Scientist: The target is the polysaccharide biosynthesis domain-containing protein from Rhabditida.

Target sequence: MSDIATQFNDAQNYINDPNIEIAWAIKASEYSSVHMNILMSVETTKLKLNKFQDDVYKYFREVFPDMDVFEINEVKLKGENKEKWRQFCEHFKETVDDYNFGTMLRIKADGIYDEANTIITQKVIFLAIEGARNIEGINEKFKEKYKLLYNQNNSDGNA

Starting minibinder: MEELKKEIEELQKYIFGILLAMEEDSDKVRKMNDMVLSKGGKKGWPPSGDDIDEFMQAGHNLLAGLAELRKSRKKLRKLQKELKELEAAAS

Colleague: Every structure and binding effect here is predicted by computation, not measured in a laboratory.

Scientist: What happens with tryptophan in place of Leu20 in the binder's first helix, and alanine in place of His60 in its second?

Colleague: The variant is predicted to bind better and becomes the incumbent, the design to build on. Ala60 meets target Phe101, giving up histidine's hydrogen bond to Thr103 and contacts with Lys123 and Phe126. Neither residue at position 20 steadily touches the target, so alanine seems the likelier contributor, though it isn't isolated.

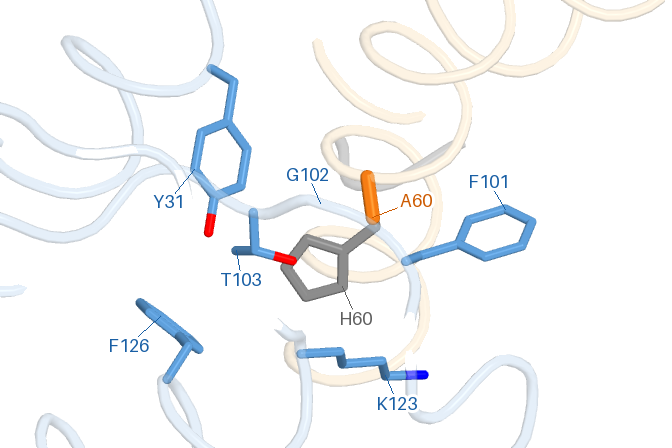
Alanine (orange) in place of His60 (gray), with target residues in blue, including Phe101, Thr103 and Lys123. The close-ups each come from a single predicted structure, whose polar contacts are dashed; only those that persist from model to model count as bonds in the text.

Scientist: And tryptophan in place of Pro47 in the loop, with arginine in place of Asn61 in the second helix?

Colleague: Predicted affinity is far lower, so the incumbent stays. Trp47 reaches target Ile38 and Val42, and Arg61 meets target Phe101. However, binder Ile52 loses Ile38 and binder Pro46 loses Val42, suggesting that the bulky ring displaces its neighbours.

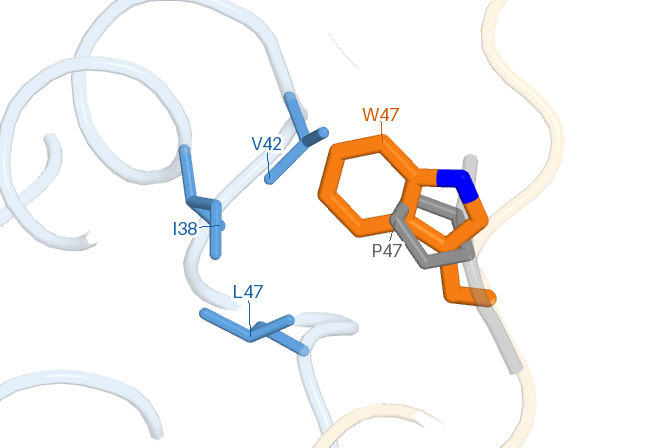
Tryptophan in place of Pro47, with target Ile38, Val42 and Leu47.

Scientist: What about tryptophan in place of the binder's Ile15, in the first helix, and isoleucine in place of Asn61?

Colleague: That step underperforms in silico and is dropped. Trp15 keeps target Ile15 and adds Tyr14, while Ile61 meets target Phe101. Binder Leu19 loses target Ile20, and binder Arg73 its hydrogen bond to the target's Asp17 backbone, which may outweigh the gains.

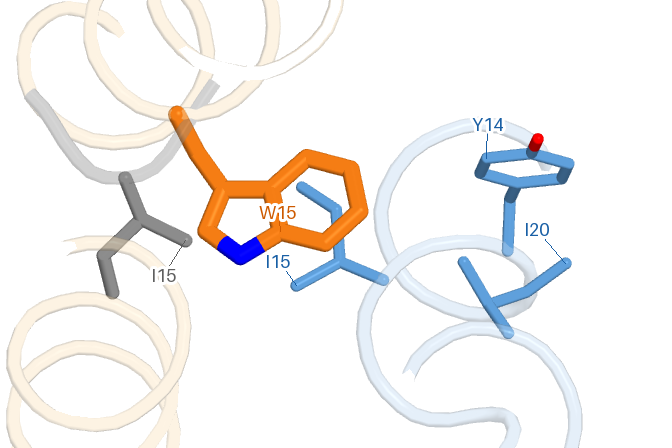
Tryptophan in place of binder Ile15, with target Tyr14, Ile15 and Ile20.

Scientist: In the second helix, serine in place of Phe55 and tyrosine in place of Met56?

Colleague: The pair is predicted to bind far worse, and neither is kept. Phe55 lies against target Tyr31, Val34, His35 and Ile38, whereas serine only grazes Tyr31. Tyr56 makes a backbone hydrogen bond to that tyrosine, apparently too little to offset vacating a largely hydrophobic patch.

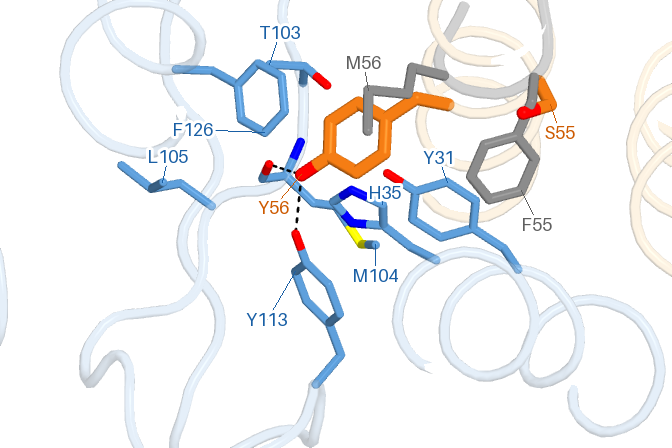
Serine in place of Phe55 and tyrosine in place of Met56, with target residues including Tyr31, His35 and Phe126.

Scientist: How about tryptophan in place of both Phe55 and the first helix's Phe16?

Colleague: This is predicted to be strongly deleterious, so both phenylalanines stay. Trp55 retains the same partners, Trp16 adds target Tyr14, and binder Met56 trades target Tyr31 for Lys123 and Leu127. Those contacts don't explain so large a drop.

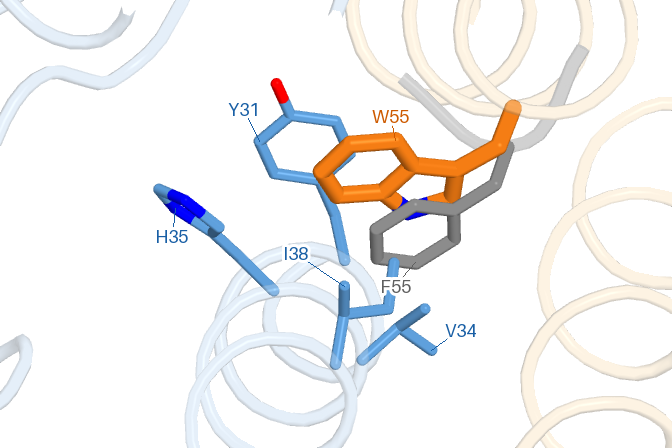
Tryptophan in place of Phe55, with target Tyr31, Val34, His35 and Ile38.

Scientist: Early in the second helix, proline in place of Gly49 and methionine in place of Ile52?

Colleague: This step outperforms the incumbent in silico, and both substitutions carry forward. Proline rests against target Lys48 and Asn50, which glycine only brushes. Methionine keeps target Ile38, Leu47 and Leu49 and adds Lys48. Proline's rigidity or methionine's reach could improve the fit to this target loop.

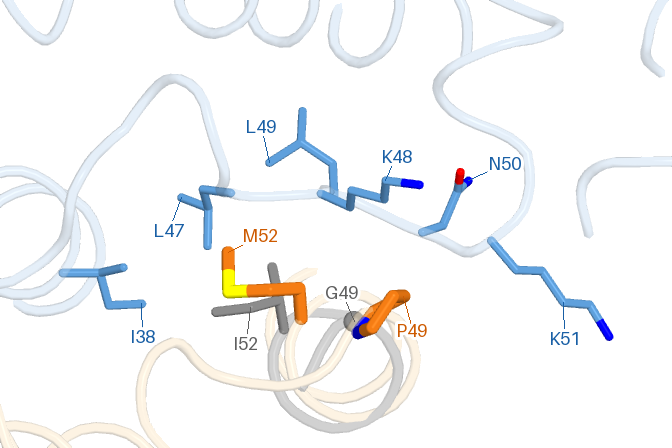
Proline in place of Gly49 and methionine in place of Ile52, with target Ile38 and Leu47 through Lys51.

Scientist: What of glutamine in place of Leu19, in the first helix, with methionine in place of Phe55?

Colleague: Predicted affinity is lower, and the incumbent holds. Leucine nestles against target Tyr14, Ile20 and Trp24, which polar glutamine hardly reaches. Met55 loses target His35. Either loss of packing could be responsible.

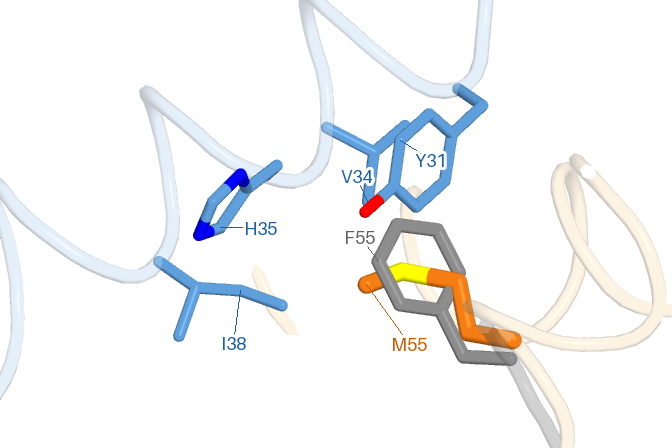
Methionine in place of Phe55, with target Tyr31, Val34, His35 and Ile38.

Scientist: And alanine in place of Phe55, with methionine in place of Ala60?

Colleague: It is predicted to bind much worse and is set aside. Of the ring's target partners, Ala55 retains only Tyr31. Met60 keeps target Phe101 and adds Thr103 and Lys123, but that seemingly cannot make up for the missing ring.

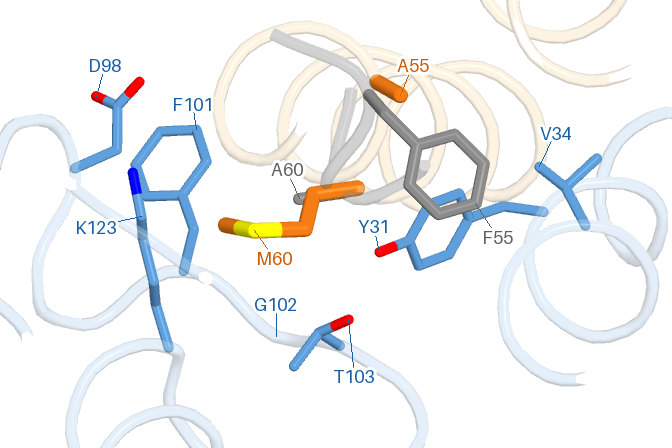
Alanine in place of Phe55 and methionine in place of Ala60, with target residues including Tyr31, Phe101 and Thr103.

Scientist: What about glutamine in place of Pro46 in the loop, and isoleucine in place of Met56?

Colleague: Predicted affinity is higher, making this the incumbent. Gln46 preserves proline's contact with target Val42, reaches Lys46 and hydrogen-bonds to the Glu43 backbone. Ile56 keeps target Leu49 and Phe126 but loses Leu127. The new hydrogen bond is a plausible cause, though the substitutions aren't separated.

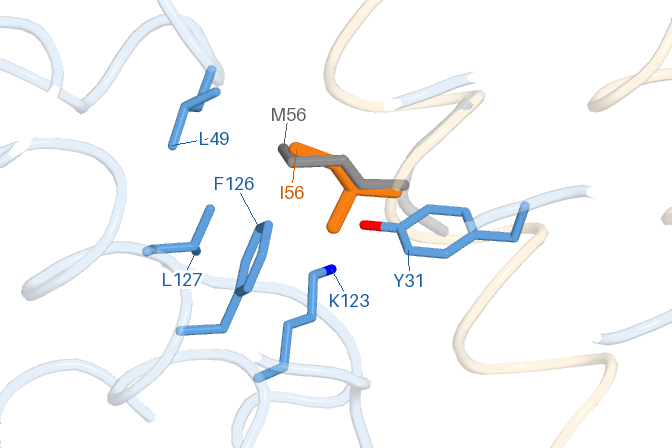
Isoleucine in place of Met56, with target residues including Leu49, Phe126 and Leu127.

Scientist: Tryptophan in place of Phe16 again, now with methionine in place of Gln57 in the second helix?

Colleague: Together they are predicted to be neutral, and aren't adopted. Trp16 adds target Tyr14, while Met57 forfeits hydrogen bonds to target Asp98 and Lys123, so the effects might cancel. This also hints that Trp55 is the problem in the double-tryptophan step.

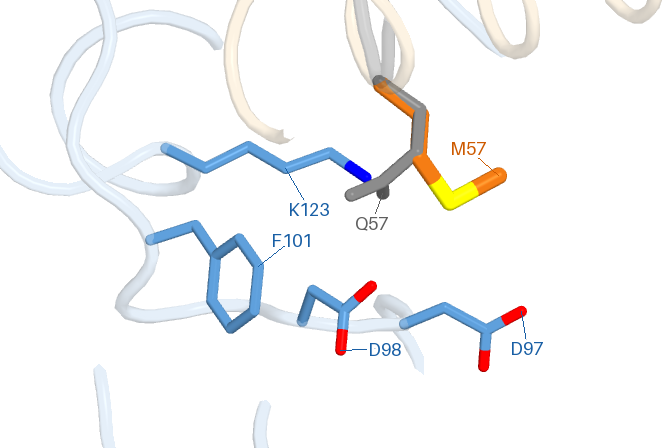
Methionine in place of Gln57, with target Asp97, Asp98, Phe101 and Lys123.

Scientist: In the first helix, histidine in place of Glu23 and phenylalanine in place of Met32?

Colleague: Predicted affinity is about the same, so the incumbent remains. His23 swaps a salt bridge with target Lys27 for a hydrogen bond to Tyr14, perhaps an even trade. Phe32 covers target Val34 and Ile38, as methionine does.

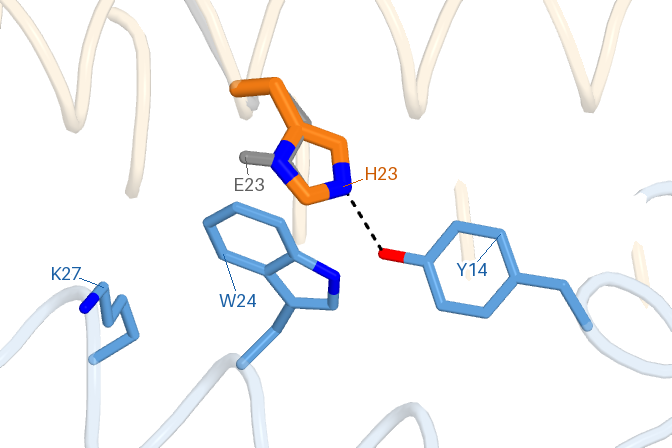
Histidine in place of Glu23, with target Tyr14, Trp24 and Lys27.

Scientist: And leucine in place of the binder's Gln12 in the first helix, with asparagine in place of Asp53 in the second?

Colleague: The variant performs similarly in silico and isn't kept. Leu12 sits more snugly against target Gln12 and Ile15, while binder Ser26 and Leu62 lose target Trp24. Asn53 still touches target Asn50 and preserves the hydrogen bond with Leu49, which joins backbones and needs no charge.

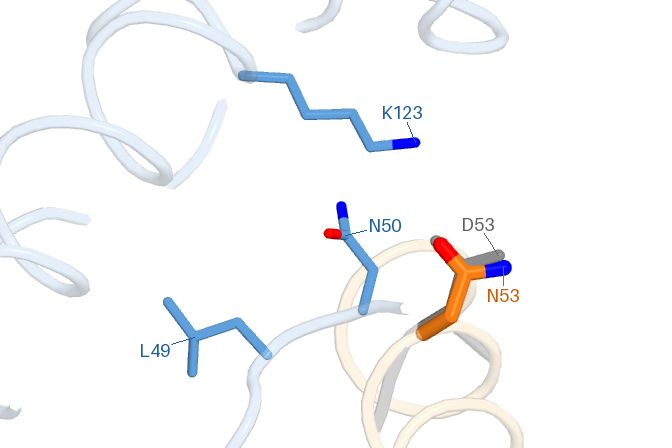
Asparagine in place of Asp53, with target Leu49, Asn50 and Lys123.

Scientist: How about leucine in place of Met32, with alanine in place of Phe55?

Colleague: That step is predicted to be deleterious and is discarded. Leu32 maintains contact with target Val34 and Ile38, but Ala55 loses both, along with His35. The absent ring is again the likelier cause.

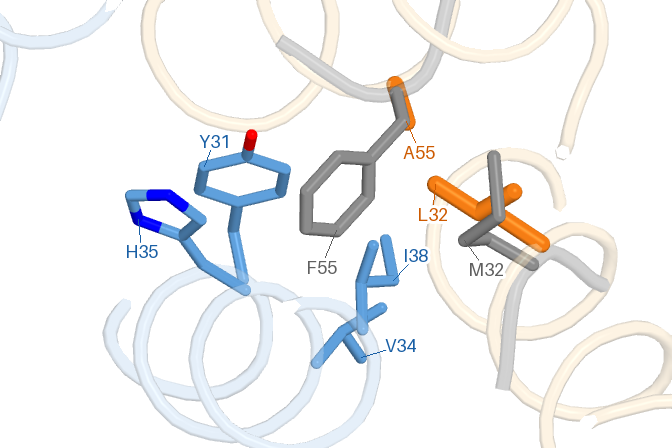
Leucine in place of Met32 and alanine in place of Phe55, with target Tyr31, Val34, His35 and Ile38.

Scientist: Isoleucine in place of Met32, with lysine in place of Gly41 in the loop?

Colleague: It is predicted to bind about as well, leaving the incumbent unchanged. Ile32 retains target Ile38 but not Val34, and Lys41 loses glycine's backbone hydrogen bond with target Ser41. Neither lost contact appears essential.

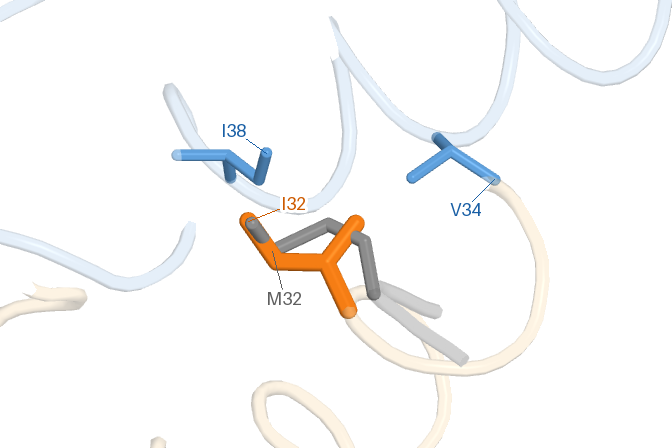
Isoleucine in place of Met32, with target Val34 and Ile38.

Scientist: What about aspartate in place of Asn33 in the first helix, and glutamine in place of Arg73 in the second?

Colleague: The pair is predicted to be neutral and isn't retained. Asp33 still hydrogen-bonds to target Asn37. Gln73 keeps only the hydrogen bond to the target's Ile15 backbone, but binder Arg70 takes over the salt bridge with target Glu21, possibly compensating.

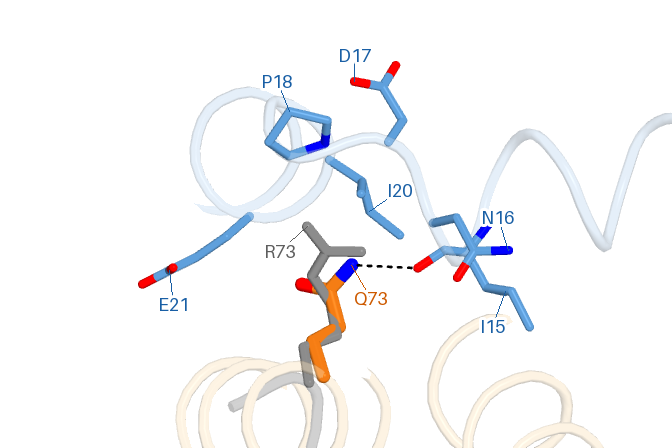
Glutamine in place of Arg73, with target residues including Ile15, Asp17 and Glu21.

Scientist: And in the first helix, leucine in place of Phe16 with aspartate in place of Arg30?

Colleague: Predicted affinity hardly moves, so the incumbent stands. Leu16 keeps target Ala11 but loses Ile15. Arg30 pairs with target Glu30 while close to positive Lys27, and aspartate reverses that arrangement, so each probably mixes attraction with repulsion.

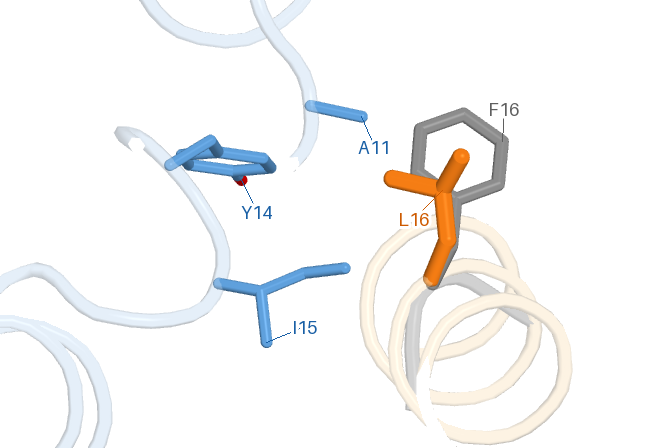
Leucine in place of Phe16, with target Ala11, Tyr14 and Ile15.

Scientist: Which design comes out best overall?

Colleague: The one carrying Trp20, Gln46, Pro49, Met52, Ile56 and Ala60. It is predicted to bind far better than the starting design, with a confidently modelled interface.

Its sequence: MEELKKEIEELQKYIFGILWAMEEDSDKVRKMNDMVLSKGGKKGWQPSPDDMDEFIQAGANLLAGLAELRKSRKKLRKLQKELKELEAAAS

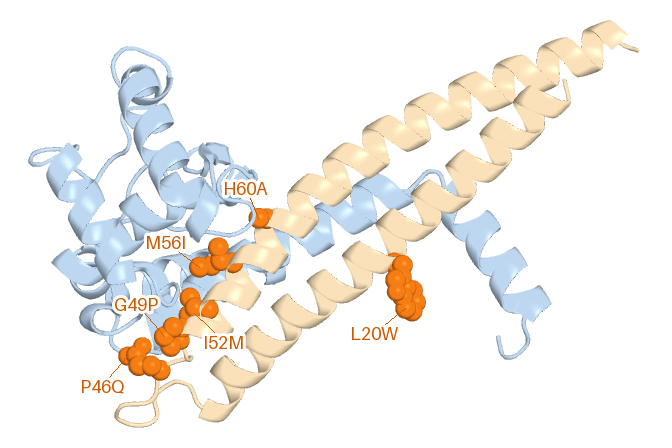
The whole final complex, with the target pale blue, the binder pale orange and side chains that differ from the start as orange spheres.

Scientist: So what does this target want from a binder?

Colleague: The predictions favor phenylalanine at binder position 55, against target Tyr31, Val34, His35 and Ile38. They also favor keeping hydrophobic Leu19 by target Trp24, pairing Pro49 with Met52 along the target loop around Lys48, and combining hydrogen-bonding Gln46 with hydrophobic Ile56. Small Ala60, which arrives with Trp20, appears to suit target Phe101. Binder position 32 seems to accept different hydrophobic side chains, and individual salt bridges look negotiable.

They disfavor every variant with serine, alanine, methionine or tryptophan at binder position 55, along with those placing glutamine at 19 or combining tryptophan at 15 or 47 with a substitution at 61. Because the substitutions come in pairs, each single-position preference remains an inference.